Designing a minibinder against a crustacean 4a-hydroxytetrahydrobiopterin dehydratase

The site on this 4a-hydroxytetrahydrobiopterin dehydratase from Eucarida posed a mixed chemical problem. It offered strand edges with backbone groups available for hydrogen bonding, aromatic and aliphatic side chains on neighboring helices, and charges of both signs. A binder had to cover the greasy surfaces while giving partners to any polar groups it shut away from water.

The target sequence was: MFPTTHVTLRSLSVASKCVVLLPRGGRLSHPGVGVYSHRTLATKRIKAVKLNEEERKSKLKPLLQEAKWSMVDGRDAIKKTFTFTDFNQAWGWMNQVALAGEKIDHHPEWFNVYNRVEVTWSTHDCSGLSLKDIKMATFCDKTHKTS

The 63-residue starting binder was: GYRLEIEVYDLENKDRPVMKLMMEMLRRKDLRPGSPVYEMAMAMIMRGLQKGREVSIRLQQLQ

Backbone model:
């Protein structure tokens, strides 16, 4: 059996200083004393909601029928495999997708092997597909066409 | 080869990761600072920690 290295890192959150636990098994932390929470001028968090019937018909179905996305078995999620000329092209594309996802705080489950990338989209907040998944899947297709 | 797996979890709901990356590479040195895999992994880890999320990292040698 070849060795497997597994490390879990965690920040002690909101009212505390952040802590990064390093692979050496130690925990470095400071008890938080901050009374501050995230304060902004006009903050309202918009939770993603599952696609409704009309959105599934008008927005999801074309991805499944025309853009070759497929549903993940037993899960309200879509997946697609993208193939590139080589790793460098796959890498560049992955960075474009990652940056777009960061702008809306929406990230994929993906698996890269050399020139291939399997991407799965689903929205954690609603345990299923949301408009964020549609947006990112469309972006994936758009950026892949220009690669 | 080697397989790197990174999962990022929201502490309030750890049923599934909010972000998951798996990458395969041929050599351990492909994980050196400045390499594509290292840079993507580090950025993902740091952003997860900055948002108060838990990050799980696995590195496995493949046969």
């Amino acid at each position: 059996m070849f060795p497997t290295t597994h490390v879990t890192l965690r920040s002690l959150s909101v009212a505390s200083k952040c802590v990064v636990l390093l692979p050496r098994g130690g925990r470095l932390s400071h008890p938080g004393v901050g009374v501050y929470s995230h304060r902004t001028l006009a903050t309202k968090r918009i939770k993603a909601v599952k696609l409704n019937e009309e959105e599934r018909k008008s927005k999801l179905k074309p991805l499944l029928q025309e853009a070759k996305w497929s549903m993940v078995d037993g899960r309200d999620a879509i997946k697609k495999t993208f193939t590139f000329t080589d790793f460098n092209q796959a890498w560049g594309w992955m960075n474009q997708v990652a940056l777009a996802g960061e702008k809306i705080d929406h990230h994929p489950e993906w698996f890269n092997v050399y020139n291939r990338v399997e991407v799965t989209w689903s929205t954690h907040d609603c345990s299923g597909l949301s408009l964020k998944d549609i947006k990112m899947a469309t972006f994936c297709d758009k950026t892949h066409k220009t690669s | 080869g080697y397989r790197l797996e990174i999962e990022v979890y929201d502490l309030e709901n750890k049923d599934r990761p909010v972000m998951k990356l798996m990458m395969e590479m041929l050599r351990r040195k492909d994980l050196r600072p400045g390499s594509p895999v290292y840079e993507m992994a580090m950025a993902m880890i740091m952003r997860g920690l900055q948002k108060g999320r838990e990050v799980s990292i696995r590195l496995q040698q493949l046969q």

All structures and binding effects described here were model predictions, and experiments might show something different.

In the starting complex, the binder's second strand paired with the target's backbone from Pro108 to Asn112, and its third strand paired with the target's Thr5 to Leu9. Its helix lay against the target's Phe87, Trp91 and Met94. Each mutant was made from the best design so far, called the parent sequence, and was compared with it.

Mutant 1. The binder's Ile57 was changed to Thr. In the third strand, the isoleucine had made backbone hydrogen bonds with the target's Val7 and rested against its Leu9. The mutant ranked far lower, and no reliable binding pose emerged. Threonine keeps the branched shape that suits a strand but carries a hydroxyl, which was probably costly to place in a nonpolar environment.

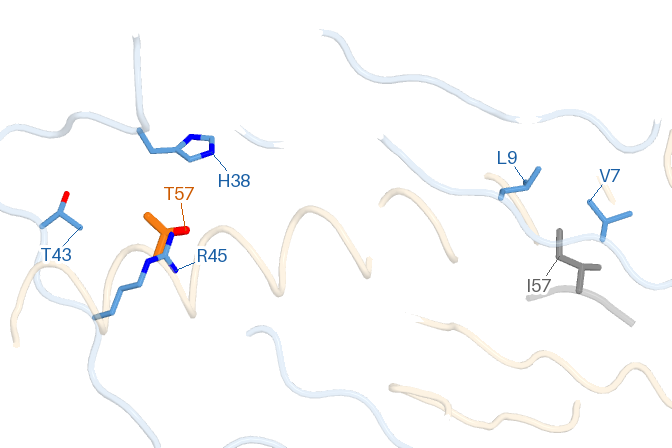
Ile57 to Thr is overlaid on the parent's pose near target Val7 and Leu9, with the old side chain in gray, the new one in orange and target residues in blue. Here and below, any dashes link polar atoms that lie close in one sampled model; the text counts only contacts that most of the models share.

Mutant 2. Two binder replacements came together, Asn13 to Asp and Lys51 to Phe. From a loop, Asn13 had touched the target's His124 and shared a backbone hydrogen bond with it, while Lys51 in the helix had formed salt bridges with the target's Glu102 and Asp105. Predicted binding was reduced. Asp13 still hydrogen-bonded to His124, but Phe51 only grazed the target's His38. The binder's helix gained contacts around the target's Leu12, yet these apparently did not make up for the lost charge pairing. An effect of Asp13 could not be excluded.

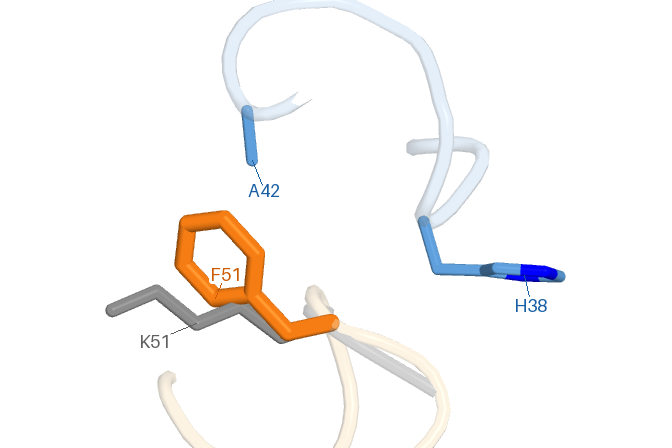
Lys51 to Phe is shown near target His38 and Ala42, with the parent overlaid on the new pose.

Mutant 3. Arg16, in a binder loop, became Ser. The arginine had formed a salt bridge with the target's Glu109 while lying against the like-charged Arg75 of the target. This replacement was predicted to be strongly deleterious, leaving the complex without a dependable pose. Removing a repulsion might have seemed attractive, but serine is short and uncharged, and the salt bridge and packing were probably worth more than the repulsion cost.

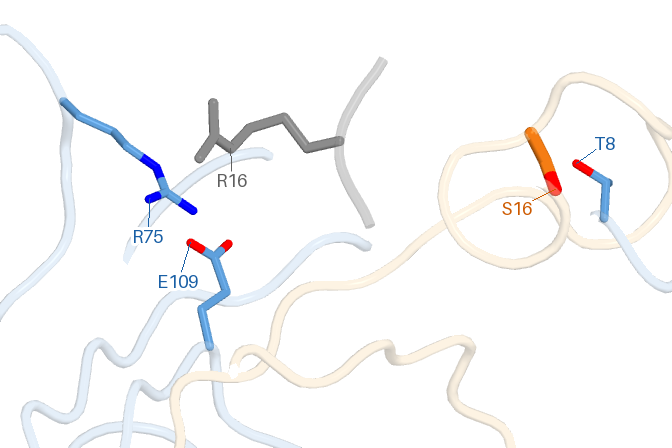
Arg16 to Ser is overlaid on the parent's pose near target Arg75 and Glu109.

Mutant 4. In the binder's helix, Pro36 to Ile was combined with Leu49 to His. Pro36 had sat against the target's Phe87 and Trp91, and Leu49 against its Leu9 and Arg10. The predicted effect was strongly negative, and the binder could not be placed with confidence. Isoleucine may have fitted the aromatic rings less well than the compact proline, or histidine may have been too polar for the leucine's place. Their effects could not be separated.

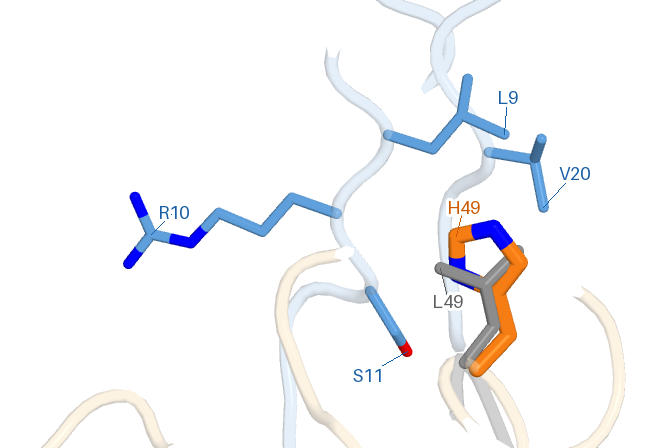
Leu49 to His is overlaid on the parent's pose near target Leu9, Arg10, Ser11 and Val20.

Mutant 5. The binder's Met19, which lay in the second strand against the target's His107, was changed to Asn. The mutant ranked higher and became the parent sequence. Asn19 touched the same histidine, so the contacts did not explain the gain. One possibility was that a small polar amide suited this spot better than a long, flexible hydrophobic chain.

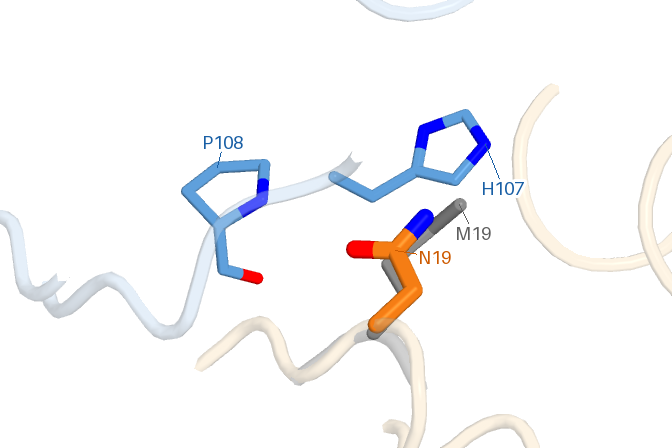
Met19 to Asn is shown beside target His107 and Pro108.

Mutant 6. The binder received Arg3 to Asn in its first strand and Val55 to Phe in its third. Arg3 had only brushed the target's Phe111, whereas Val55 had paired through its backbone with the target's Leu9. Predicted binding was greatly reduced, with no trustworthy pose. A bulky ring at position 55 may have disturbed the strand pairing, although losing Arg3 could also have mattered, perhaps to the binder's own fold.

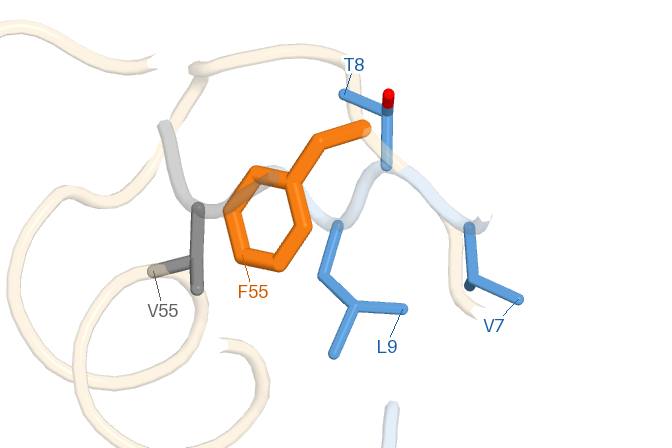
Val55 to Phe is overlaid on the parent's pose beside target Val7, Thr8 and Leu9.

Mutant 7. Neighbors in the binder's third strand were changed, Ser56 to Asn and Ile57 to Val. Ser56 had hydrogen-bonded to the target's His6, and Ile57 had paired with the target's Val7 and touched its Leu9. The combination was predicted to be beneficial and was carried forward, joining Asn19 in the parent sequence. Asn56 now hydrogen-bonded to the target's Thr8, while Val57 kept the backbone pairing and lay against the target's Cys18. Elsewhere, the binder's Arg28 reached the backbone of target Val20, its Leu31 met target Leu21, and its Pro36 gained a backbone hydrogen bond with target Trp91. Neither replacement could be credited alone. Still, valine is about the size of threonine, so the comparison with mutant 1 suggested that polarity had been the difficulty there.

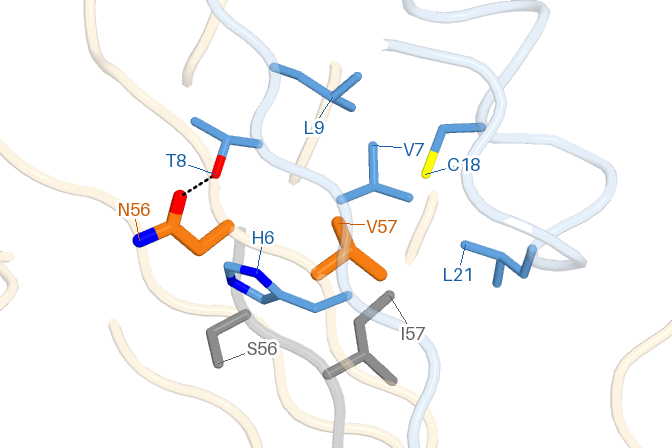
Ser56 to Asn and Ile57 to Val are shown with target His6, Val7, Thr8, Leu9 and Cys18.

Mutant 8. Tyr38 in the binder's helix, which had no persistent contact with the target, became Ser. The predicted effect was negative. Ser38 made no lasting contact either, but the binder's Arg28 and Leu31 lost their partners, and its Met40 moved from the target's Trp91 to Trp110. The tyrosine may therefore have acted indirectly, supporting the binder's structure so that other residues could reach the target.

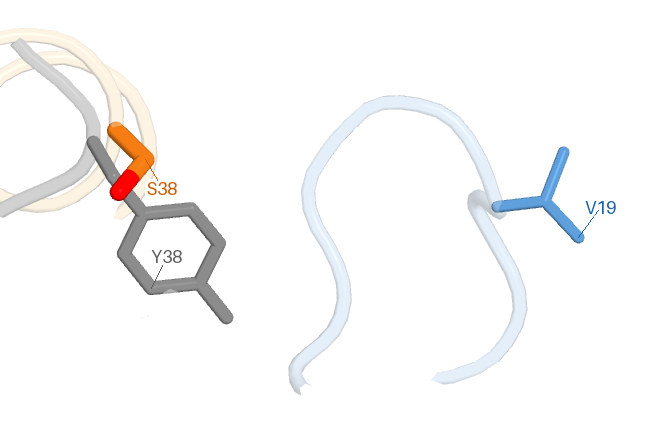
Tyr38 to Ser is shown with target Val19.

Mutant 9. The binder's Pro36 was changed to Val and its Gly52 to Leu. The proline had touched the target's Phe87 and Trp91, with a backbone hydrogen bond to the latter, while the loop glycine had no regular target contact. This mutant ranked much lower and yielded no convincing pose. As in mutant 4, a branched residue had displaced the proline, but again it was not the only change. Glycine allows backbone angles that leucine resists, so strain in the loop leading to the third strand was also plausible.

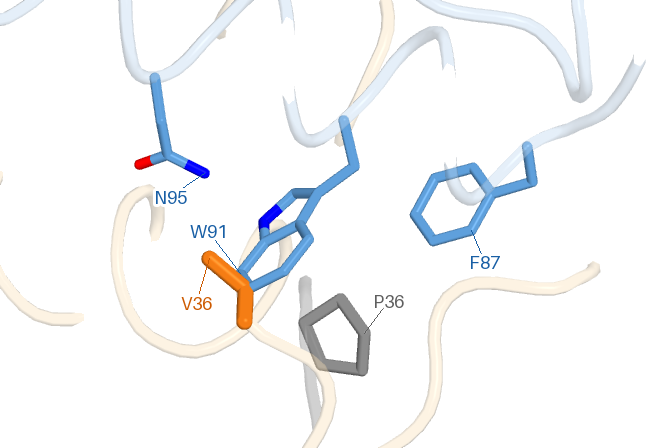
Pro36 to Val is overlaid on the parent's pose near target Phe87, Trp91 and Asn95.

Mutant 10. Asp10 to Glu and Arg28 to Phe were made in the binder's loops. Asp10 had formed a salt bridge with the target's Arg45, and Arg28 had hydrogen-bonded to the backbone of its Val20. The pair was predicted to be deleterious. Glu10 kept the salt bridge and also touched the target's His124, whereas Phe28 hardly reached Val20, and the hydrogen bond between binder Pro36 and target Trp91 disappeared. Phenylalanine has no side-chain donor for a backbone carbonyl, which made it the likelier cause.

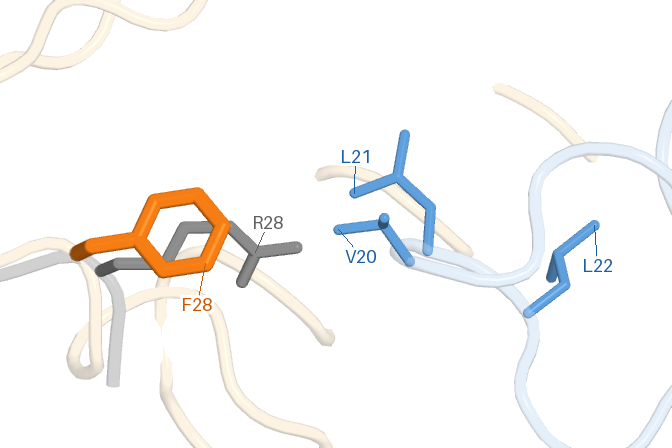
Arg28 to Phe is shown beside target Val20, Leu21 and Leu22.

Mutant 11. In the binder's second strand, Met23 became Arg. The methionine had nestled against the target's Phe87 and Asn112. Predicted binding was sharply reduced. Arg23 kept both neighbors and even added a hydrogen bond to Asn112. The likely explanation was that stripping water from a charged group beside Phe87 cost more than the new bond returned.

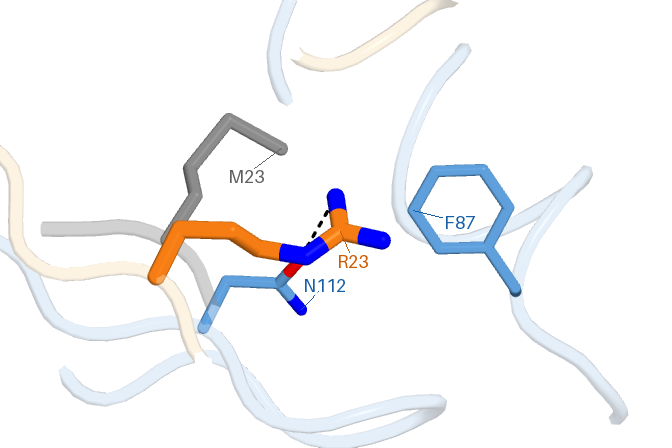
Met23 to Arg is shown with target Phe87 and Asn112.

Mutant 12. The binder's third strand received Glu54 to Met and Val55 to Glu. Glu54 had touched the target's Thr8 and formed a salt bridge with its Arg10, and Val55 had paired with the backbone of its Leu9. The predicted effect was large and negative. The binder shifted, neither new residue held a contact, and its Arg28 and Leu31 also came away from the target. Moving the acid along by one position did not preserve the salt bridge, probably because adjacent side chains in a strand point to opposite faces.

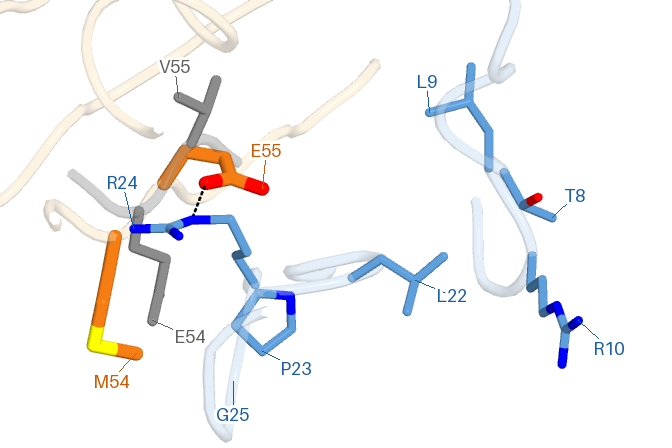
Glu54 to Met and Val55 to Glu are shown with target Thr8, Leu9 and Arg10.

Mutant 13. Lys20 to Gln and Met22 to Phe were introduced into the binder's second strand. Lys20 had paired with the backbone of target Pro108 and Trp110 and lain against Glu109, while Met22 had paired with target Trp110 and Asn112 and lain against Phe111. The mutant ranked far below the parent sequence. All these contacts survived, so they offered no explanation. The loss of a positive charge near Glu109, or a poorer fit for the rigid ring, might have been responsible.

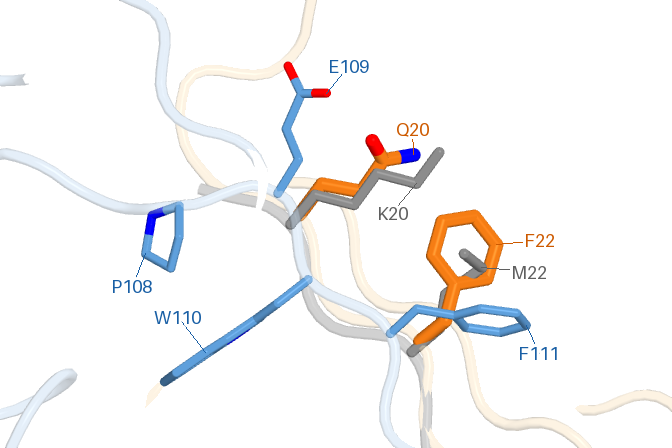
Lys20 to Gln and Met22 to Phe are shown along target Pro108, Glu109, Trp110 and Phe111.

Mutant 14. The binder's Glu24 was changed to Ile and its Met46 to Asn. In the second strand, Glu24 had paired with the target's Asn112 and touched its Phe111 and Val113. In the helix, Met46 had covered the target's Leu12. The replacements were predicted to be highly deleterious. Ile24 kept the glutamate's contacts, but Asn46 left Leu12 and only skimmed the target's Ala15. Despite new contacts with target Trp91 and Tyr114, the binder lost its hold on target Val20 and Leu21, and its Pro36 left Phe87. Shortening a hydrophobic helix residue to a polar one may have loosened this region, though Ile24 could have contributed.

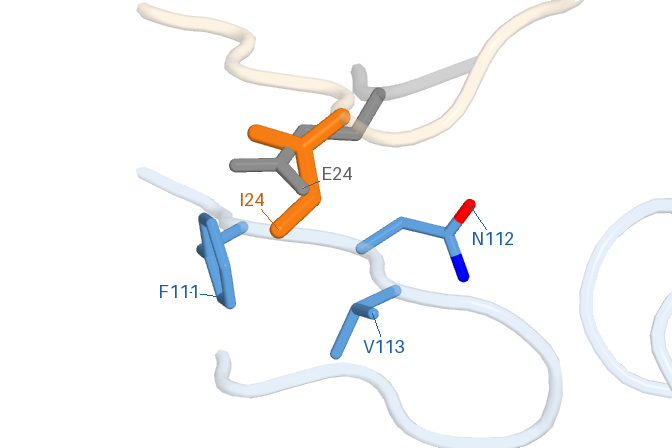
Glu24 to Ile is shown beside target Phe111, Asn112 and Val113.

Mutant 15. Asn19 to His was combined with Gln50 to Phe in the binder. Asn19 had touched the target's His107, and Gln50, in the helix, had touched its Leu12. Predicted binding was essentially unchanged, and the parent sequence was kept. His19 reached the target's Pro108 as well as His107, while Phe50 made only glancing contact with Leu12. Either both positions were tolerant, or a gain at one offset a loss at the other.

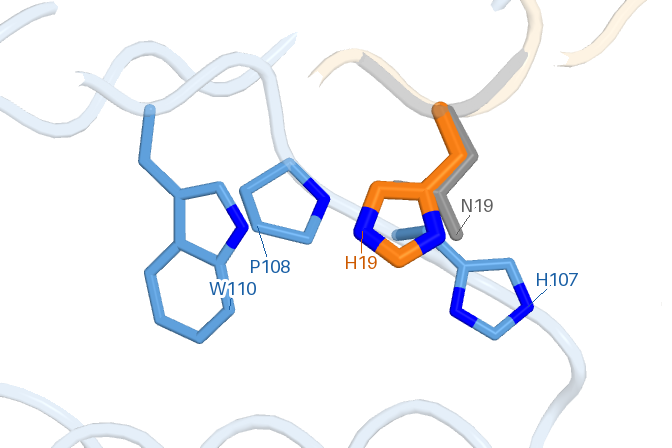
Asn19 to His is shown with target His107, Pro108 and Trp110.

Mutant 16. In the binder's helix, Leu49 became Ala and Lys51 became Met. Leu49 had lain along the target from Leu9 to Leu12, and Lys51 had formed salt bridges with the target's Glu102 and Asp105. This mutant ranked much lower. The pose moved, leaving Ala49 in faint contact with target Leu12 and Val14, and Met51 with target Leu41. The binder's Arg28 and Leu31 again lost their partners. Removing both hydrophobic bulk and a paired charge probably left the helix poorly anchored, although their shares were unknown.

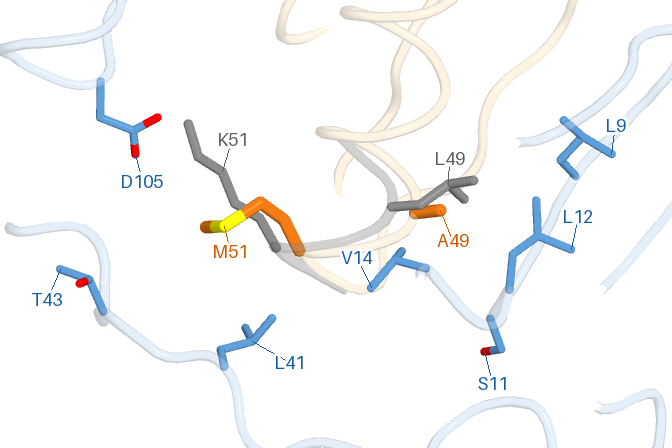
Leu49 to Ala and Lys51 to Met are shown with target Leu9, Leu12, Val14, Leu41 and Asp105.

The best design overall was mutant 7, which carried Met19 to Asn, Ser56 to Asn and Ile57 to Val. It ranked far higher than the starting binder, and its interface was predicted with confidence.

Its sequence was: GYRLEIEVYDLENKDRPVNKLMMEMLRRKDLRPGSPVYEMAMAMIMRGLQKGREVNVRLQQLQ

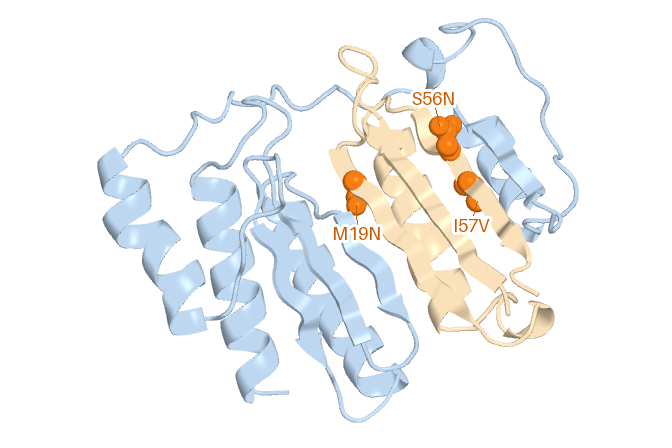
The final complex is shown with the target in pale blue, the binder in pale orange and the side chains that differ from the start as orange spheres.

The predictions favored a binder that paired with both target strands, through binder residues 20 to 24 on one side and 55 to 61 on the other. Single replacements gave the clearest side-chain preferences: a nonpolar residue at binder position 57, methionine over arginine at 23 beside target Phe87, arginine at 16 facing target Glu109, and asparagine over methionine at 19 beside target His107. Tyrosine was also preferred to serine at 38, despite having no steady target contact.

Combined replacements supported further preferences less firmly. In the binder, these were Asn56 with Val57, a small nonpolar Val55, Pro36 against the target's aromatic rings, and hydrophobic Met46 and Leu49 over target Leu12. The predictions also favored keeping Lys51 facing target Glu102 and Asp105, Glu54 facing target Arg10, and Arg28 as a donor to the backbone of target Val20, along with Lys20 and Met22 in the second strand. They argued against putting polar or charged groups into hydrophobic contacts, trading paired charges for greasy side chains, and assuming that an extra contact meant a better design.